An antibody aimed at this face of HypC, a hydrogenase maturation factor from Pseudomonadota, has a mixed chemical problem to solve. The site is built mostly from strands, where backbone groups that need hydrogen bonds lie beside greasy side chains and charged lysines. A binder has to cover the nonpolar parts without leaving the polar ones cut off from water and unpaired.

None of these binders was made or tested; their structures and binding effects are all predictions.

The target sequence was: MCLAIPAKITALLPDGMAKVSLDGVSKVISVALIDDPAVGDYVVLHVGYALTKIDAEEAQRTLELLAEAGALAAPVPEGAA

The starting antibody Fv was: VH: QVQLQESGPGLVKPSETLSLTCTVSGFLDSFDEKHWVRQAPGKGLEWLGVIAIFDFTLYNTPFTSRLTISVDTSKNQFSLKLSSVTAADTAVYYCARIDFFGNVHWGQGTLVTVSS VL: EIVLTQSPDFQSVTPKEKVTITCRASQSVESVLHWYQQKPDQSPKLLIKHASTLVSGIPSRFSGSGSGTDFTLTINSLEAEDAATYYCQQDYSSYDTFGQGTKLEIK

Co-folded model of the target and the binder:
């Protein structure tokens, strides 16, 4: 079970860290594993790390699939539709 | 249900260090973002800083030389120290916790007065 | 630093009226902007997240709109309990910032 959630980099921070936007929520995560991270890049998150970049269309598609499967909403009822 | 409560001295002398602790009644997850925000009397909200995953800290620019935020997960606590205080640091201090899903929990706030 | 400027600073309103509060960001925050309500002697309470998403338990008379630099909080039919100070907040950039606040009072 791999929790691979897409997010968009909104700010680069010191020490290999970044802010990302994940379904309306800002989070601080590590981009130490990403070559040349940039604001606007979409990345796949796992356990506080960005693992790889993905394109915007793939990110949106993945988020839609996760929402349909209840993966984004399953632990938090407020996000379920 | 998560509850947060600020504690610490309500009166601090100028040039001394303001020290506050936020106690979380539930589990304090290392993945949660732990924030400090303050509000001077009659004024708006001012973000001070955060301690986040991997104990990463980020302080608002005016406070980078004076502010330290730390966490003690064994006590479900995180803390704020603000050195070299002046009357301009008189405010209600809030702790806040943001979980993975963006749920925000605020403490009740504690007034700290900086006065001789 | 992203500066958030709210308008108006203060508004005296009659119950049942529609109220609109605006927030302008000095740079784009896309949709990573949130609205808080704060009543006297209380902690801030999150109303709207991500520009337009109503938080669970918040009355449907509250709504948010906008993206980029221009955002609006709307209260469709003001109730007396809505007298409070309202703040926009962004956490898109490195440092979180709040707007200066809009105080609503009941006539």
């Amino acid at each position: 079970m791999c929790l691979a959630i897409p997010a968009k980099i909104t700010a680069l921070l010191p020490d290999g860290m970044a802010k990302v936007s994940l379904d309306g929520v800002s989070k601080v995560i590590s981009v130490a594993l990403i070559d040349d991270p940039a604001v606007g890049d979409y990345v796949v998150l796992h356990v506080g790390y960005a693992l790889t970049k993905i394109d915007a269309e793939e990110a949106q598609r993945t988020l839609e699939l996760l929402a349909e499967a209840g993966a984004l909403a399953a632990p938090v009822p407020e996000g379920a539709a | 249900q998560v509850q947060l409560q600020e504690s610490g001295p309500g009166l601090v002398k100028p040039s001394e260090t303001l020290s506050l602790t936020c106690t979380v009644s539930g589990f304090l997850d290392s993945f949660d973002e732990k924030h400090w925000v303050r509000q001077a009397p009659g004024k708006g909200l001012e973000w001070l800083g955060v301690i986040a995953i991997f104990d990463f800290t980020l302080y608002n620019t005016p406070f980078t030389s004076r502010l330290t935020i730390s966490v003690d997960t064994s006590k479900n606590q995180f803390s704020l120290k603000l050195s070299s205080v002046t009357a301009a640091d008189t405010a209600v201090y809030y702790c806040a916790r943001i979980d993975f899903f963006g749920n925000v929990h605020w403490g009740q706030g504690t007034l700290v007065t900086v006065s001789s | 630093e992203i500066v958030l400027t709210q308008s108006p600073d203060f508004q005296s309103v009659t119950p049942k009226e529609k109220v609109t509060i605006t927030c302008r960001a000095s740079q784009s925050v896309e949709s990573v902007l949130h609205w808080y309500q704060q009543k006297p002697d209380q902690s801030p309470k999150l109303l709207i997240k991500h520009a337009s998403t109503l938080v669970s338990g918040i009355p449907s008379r509250f709504s948010g709109s906008g993206s980029g630099t221009d955002f609006t909080l709307t209260i469709n039919s003001l109730e007396a309990e809505d007298a409070a100070t309202y703040y926009c907040q962004q956490d898109y950039s490195s440092y979180d910032t709040f707007g200066q606040g809009t105080k609503l009072e009941i006539k």

Residues are numbered sequentially along each chain. Each mutant was built from, and compared with, the best design up to that point, called the baseline.

## Light Y92->K

Light Y92, in CDR-L3, rested against target T10 and made a backbone hydrogen bond to it. With lysine there, the mutant underperformed the baseline in silico. It had no reliable pose to inspect, though a positive charge may be unwelcome on a face that already carries target K8 and K19.

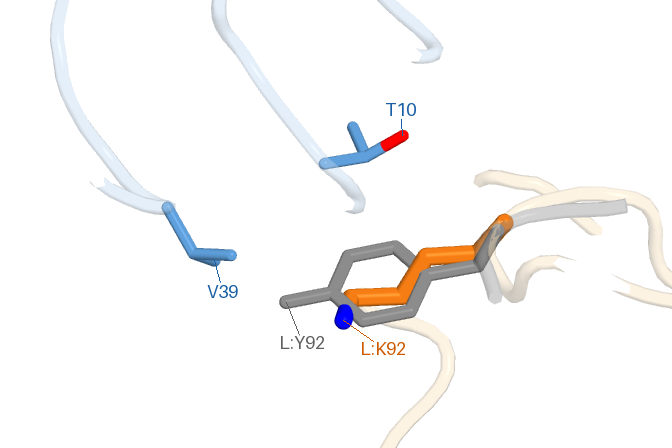
Light Y92->K near target T10 and V39, with the old side chain in gray, the new one in orange and target residues in blue. Only one of the repeated predictions is pictured each time, with dashes for its possible hydrogen bonds; the description keeps to bonds found in a majority of the models.

## Heavy F56->T

The ring of heavy F56, in CDR-H2, lay across target L13, P14, M17 and V28. The threonine mutant was expected to be a far weaker binder, and its placement was uncertain. Those four residues form a hydrophobic patch, which a short, partly polar side chain probably could not cover.

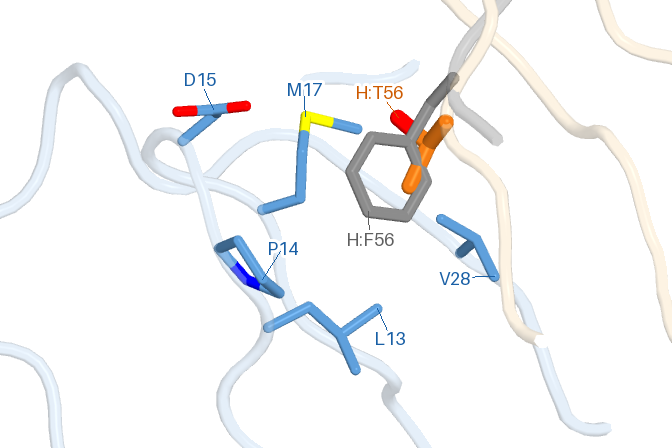
Heavy F56->T with target L13, P14, D15, M17 and V28.

## Light S94->A

Light S94, in CDR-L3, only grazed target A11, L12, L13 and K19. Alanine outperformed it in silico and entered the baseline.

The new side chain still brushed target A11, L13 and K19. Elsewhere, heavy F54 gained contact with target G48, while light H50 lost its hydrogen bond to the backbone of target G24. Removing an apparently unpaired hydroxyl beside nonpolar residues may have made this spot cheaper to bury.

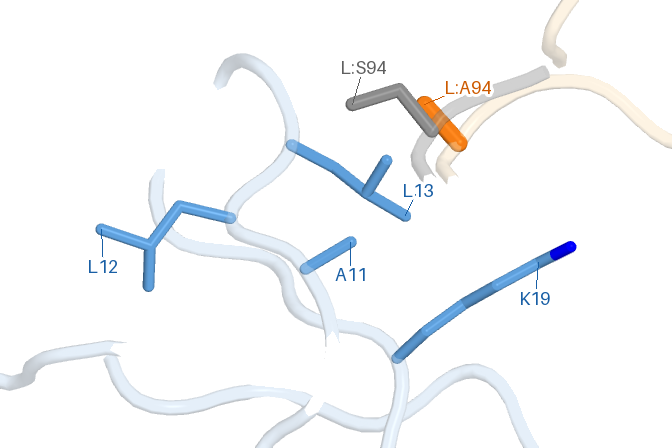
Light S94->A beside target A11, L12, L13 and K19.

## Light Y92->F

This mutation removed the hydroxyl from light Y92, the neighbor of target T10. The mutant performed about the same in silico, so tyrosine stayed. Phenylalanine kept both the packing and the backbone hydrogen bond, suggesting that the hydroxyl contributed little.

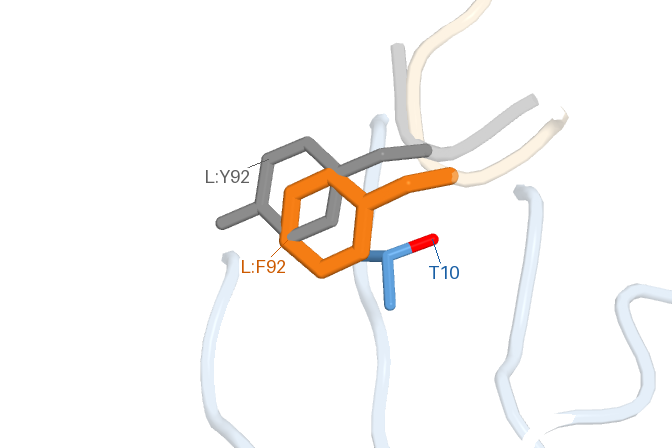
Light Y92->F next to target T10.

## Light Y92->N

Here the whole ring that light Y92 laid against target T10 gave way to a small amide. Predicted binding was roughly level with the baseline, which was retained. Asparagine preserved both interactions with target T10, although heavy F54 lost touch with target G48. The ring seemed dispensable, as might be expected where the hydrogen bond runs through the backbone.

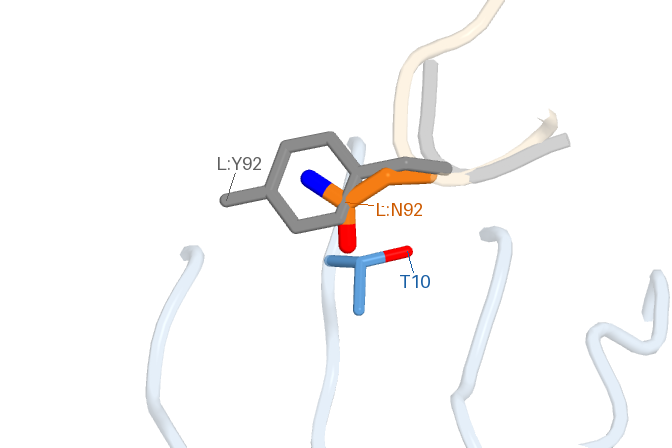
Light Y92->N next to target T10.

## Heavy E33->Y

Heavy E33, in CDR-H1, lay against target K27 and V28 and hydrogen-bonded to the latter's backbone. Tyrosine was expected to make a weaker binder.

It reproduced those contacts, but the pose shifted: light H50 regained its hydrogen bond to target G24, and heavy F54 left target G48. Fitting the larger ring may have displaced the antibody, and losing a negative charge near target K27 may also have cost something.

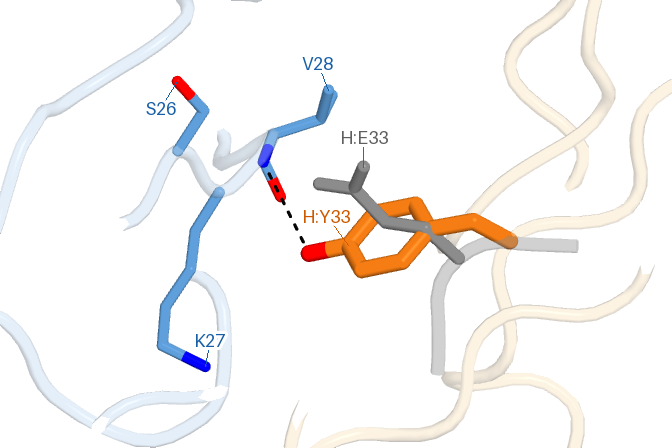
Heavy E33->Y alongside target S26, K27 and V28.

## Heavy F31->D

Heavy F31, in CDR-H1, leaned on V47 in a target loop. The aspartate mutant outperformed the baseline by a wide margin in silico and replaced it.

Aspartate made no persistent contact with the target, while light H50 picked up one with target A74. These contacts do not readily explain so large a gain. Perhaps a small, water-loving residue let the rest of the interface settle better than the bulky ring had.

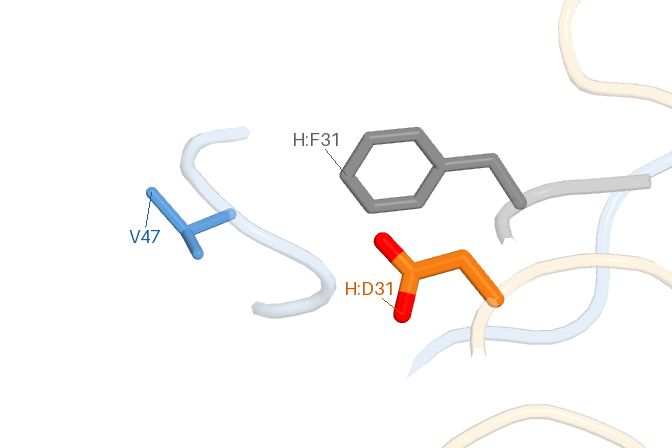
Heavy F31->D near target V47.

## Light S52->I

Light S52, in CDR-L2, had only a glancing contact with target P75. Isoleucine underperformed in silico. It found no steady partner, and light H50 lost its contact with target A74, so the mutation probably left a greasy side chain exposed for no return.

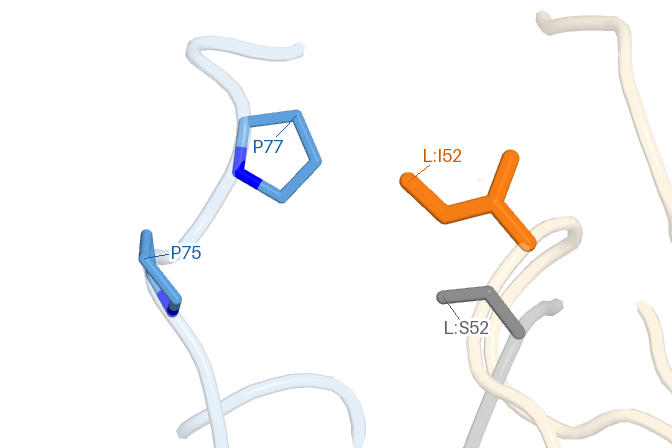
Light S52->I with target P75 and P77.

## Heavy E33->W

In this baseline, heavy E33 touched target V28 and hydrogen-bonded to its backbone. With tryptophan, the antibody was expected to be a much weaker binder. No dependable pose emerged. Taken with the tyrosine result, this suggested that large aromatics are poor substitutes for a slim, flexible acid beside this strand.

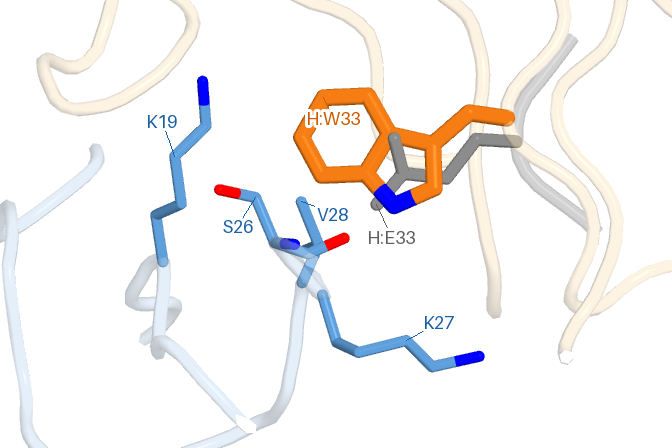
Heavy E33->W with target K19, S26, K27 and V28.

## Light A94->L

Light A94 sat just within reach of target A11, L13 and K19. Leucine underperformed badly in silico, and the complex could not be placed with confidence. The nearby target surface is partly hydrophobic, but there was probably room for only a small side chain.

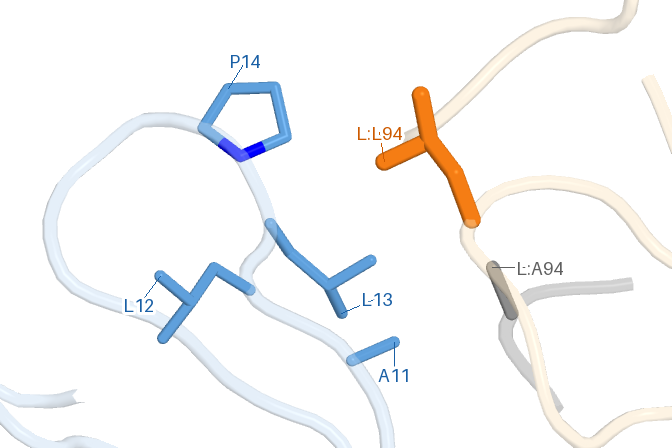
Light A94->L beside target A11, L12, L13 and P14.

## Heavy G102->D

Heavy G102, in CDR-H3, skimmed target V25. Giving it an aspartate side chain produced what was expected to be a far weaker binder.

The aspartate pressed against target V25 and formed a salt bridge with target K27, but the pose moved. Light E30, V32 and H50 gained contacts with target S21, G24 and V25, respectively. Meanwhile, heavy F100 lost its backbone hydrogen bond to target K27, and light H50 left target A74. Glycine probably allowed a loop shape or close approach worth more than the new contacts.

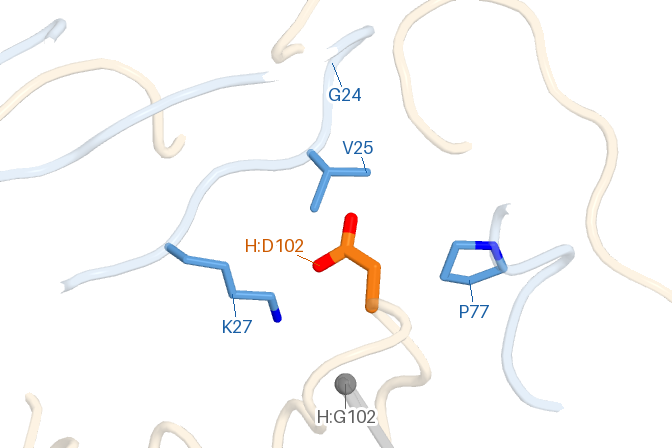
Heavy G102->D among target G24, V25, K27 and P77.

## Light H50->L

Light H50, in CDR-L2, spanned target G24 and A74. In silico, the leucine mutant greatly underperformed the baseline. Only the contact with target G24 survived. A flat, polar ring may suit the exposed backbone around a glycine better than a branched hydrocarbon does.

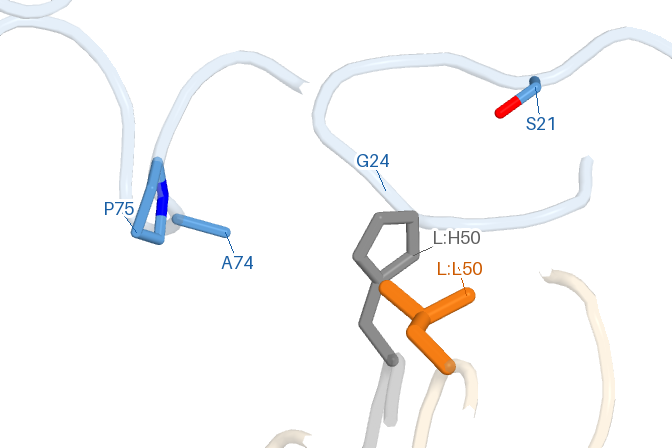
Light H50->L with target S21, G24, A74 and P75.

## Light Y92->H

Histidine replaced light Y92 at its contact with target T10, and the mutant was expected to be a weaker binder. The packing and backbone hydrogen bond remained, though light H50 parted from target A74. The local contacts do not explain why histidine fared worse when phenylalanine and asparagine had been tolerated on an earlier baseline.

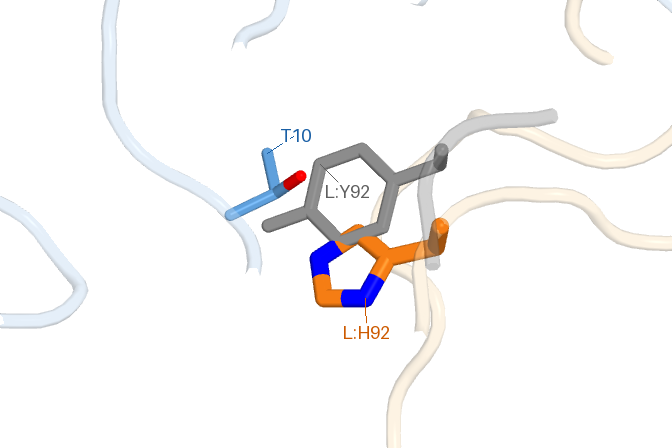
Light Y92->H next to target T10.

## Light V32->K

Light V32, in CDR-L1, made faint contact with target S21 and S26. Lysine underperformed it by a large margin in silico.

The longer side chain lay against target S21 and G24, hydrogen-bonding to the serine and to the glycine's backbone, while light H50 lost target A74. Those bonds probably could not repay the cost of partly burying a charge.

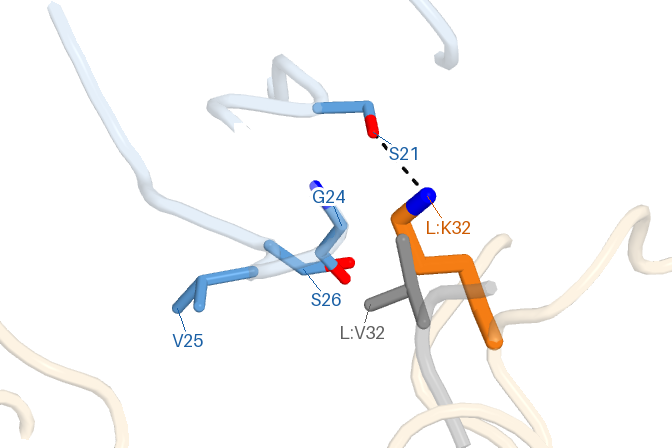
Light V32->K facing target S21, G24, V25 and S26.

## Light V32->E

Glutamate brought the opposite charge to where light V32 had brushed target S21 and S26. This mutant was also expected to be a much weaker binder. It hydrogen-bonded to target S21, but the pose shifted and light H50 again lost target A74. Charge of either sign seemed a poor match for this uncharged patch.

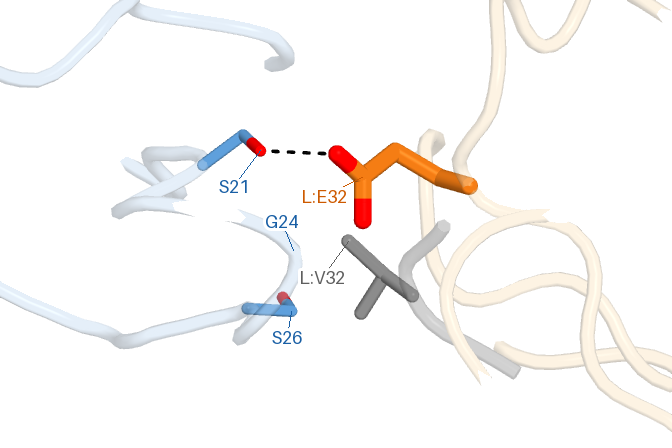
Light V32->E facing target S21, G24 and S26.

## Light V32->H

Histidine put a polar ring in place of light V32 and its loose contacts with target S21 and S26. The mutant outperformed the baseline in silico and took its place.

The ring hydrogen-bonded to target S21 and nestled against target S21, G24 and S26. Histidine is usually neutral, so it probably filled the space without the penalty of a buried charge. Light H50 lost target A74 here too, suggesting that this contact was not essential.

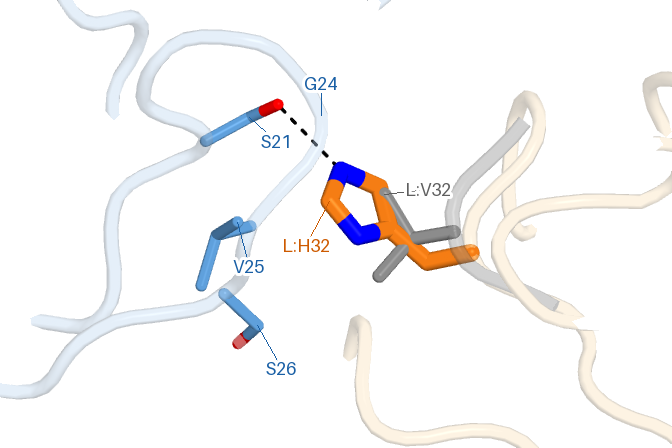
Light V32->H facing target S21, G24, V25 and S26.

## What this target wants

The best design combined light S94->A, heavy F31->D and light V32->H, and was expected to be a far stronger binder than the start. Its sequence was: VH: QVQLQESGPGLVKPSETLSLTCTVSGFLDSDDEKHWVRQAPGKGLEWLGVIAIFDFTLYNTPFTSRLTISVDTSKNQFSLKLSSVTAADTAVYYCARIDFFGNVHWGQGTLVTVSS VL: EIVLTQSPDFQSVTPKEKVTITCRASQSVESHLHWYQQKPDQSPKLLIKHASTLVSGIPSRFSGSGSGTDFTLTINSLEAEDAATYYCQQDYSAYDTFGQGTKLEIK

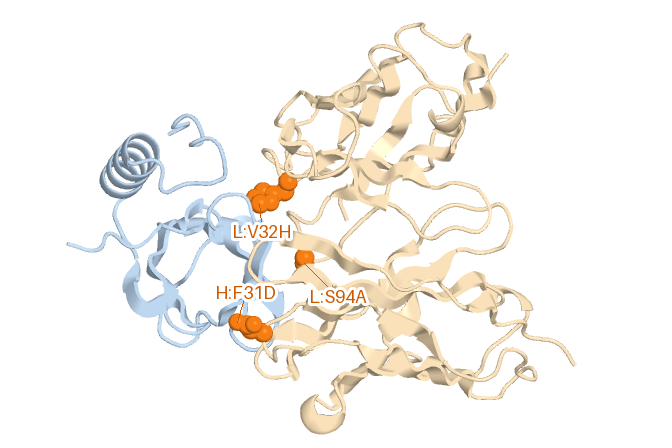
The whole final complex, with the target in pale blue, the binder in pale orange and the side chains that differ from the start as orange spheres.

In this confidently modelled interface, the heavy chain supplied most of the hydrophobic contact. Heavy F56 covered target L13, P14, M17 and V28, flanked by heavy A52 and L58. Heavy F54 reached target M17, S30, G48 and Y49, and heavy F100 lay against target K27.

The polar contacts came mostly from the light chain. Light D91, Y92 and S93 made backbone hydrogen bonds involving target T10, K19 and S26, while light E30 and D96 formed salt bridges with target K8 and K19, respectively.

Among the positions varied, the predictions favor a large hydrophobic ring at heavy 56, glutamate at heavy 33 to bond with the target backbone, and histidines at light 32 and 50 around target G24. They also favor alanine at light 94, glycine at heavy 102, and aspartate over phenylalanine at heavy 31. Light 92 accepts tyrosine, phenylalanine or asparagine.

They disfavor bulk at heavy 33 and light 94, charge at light 32, lysine or histidine at light 92, and isoleucine at light 52. Across this site, they favor side chains that fit the available space and polarity over those that simply add contacts.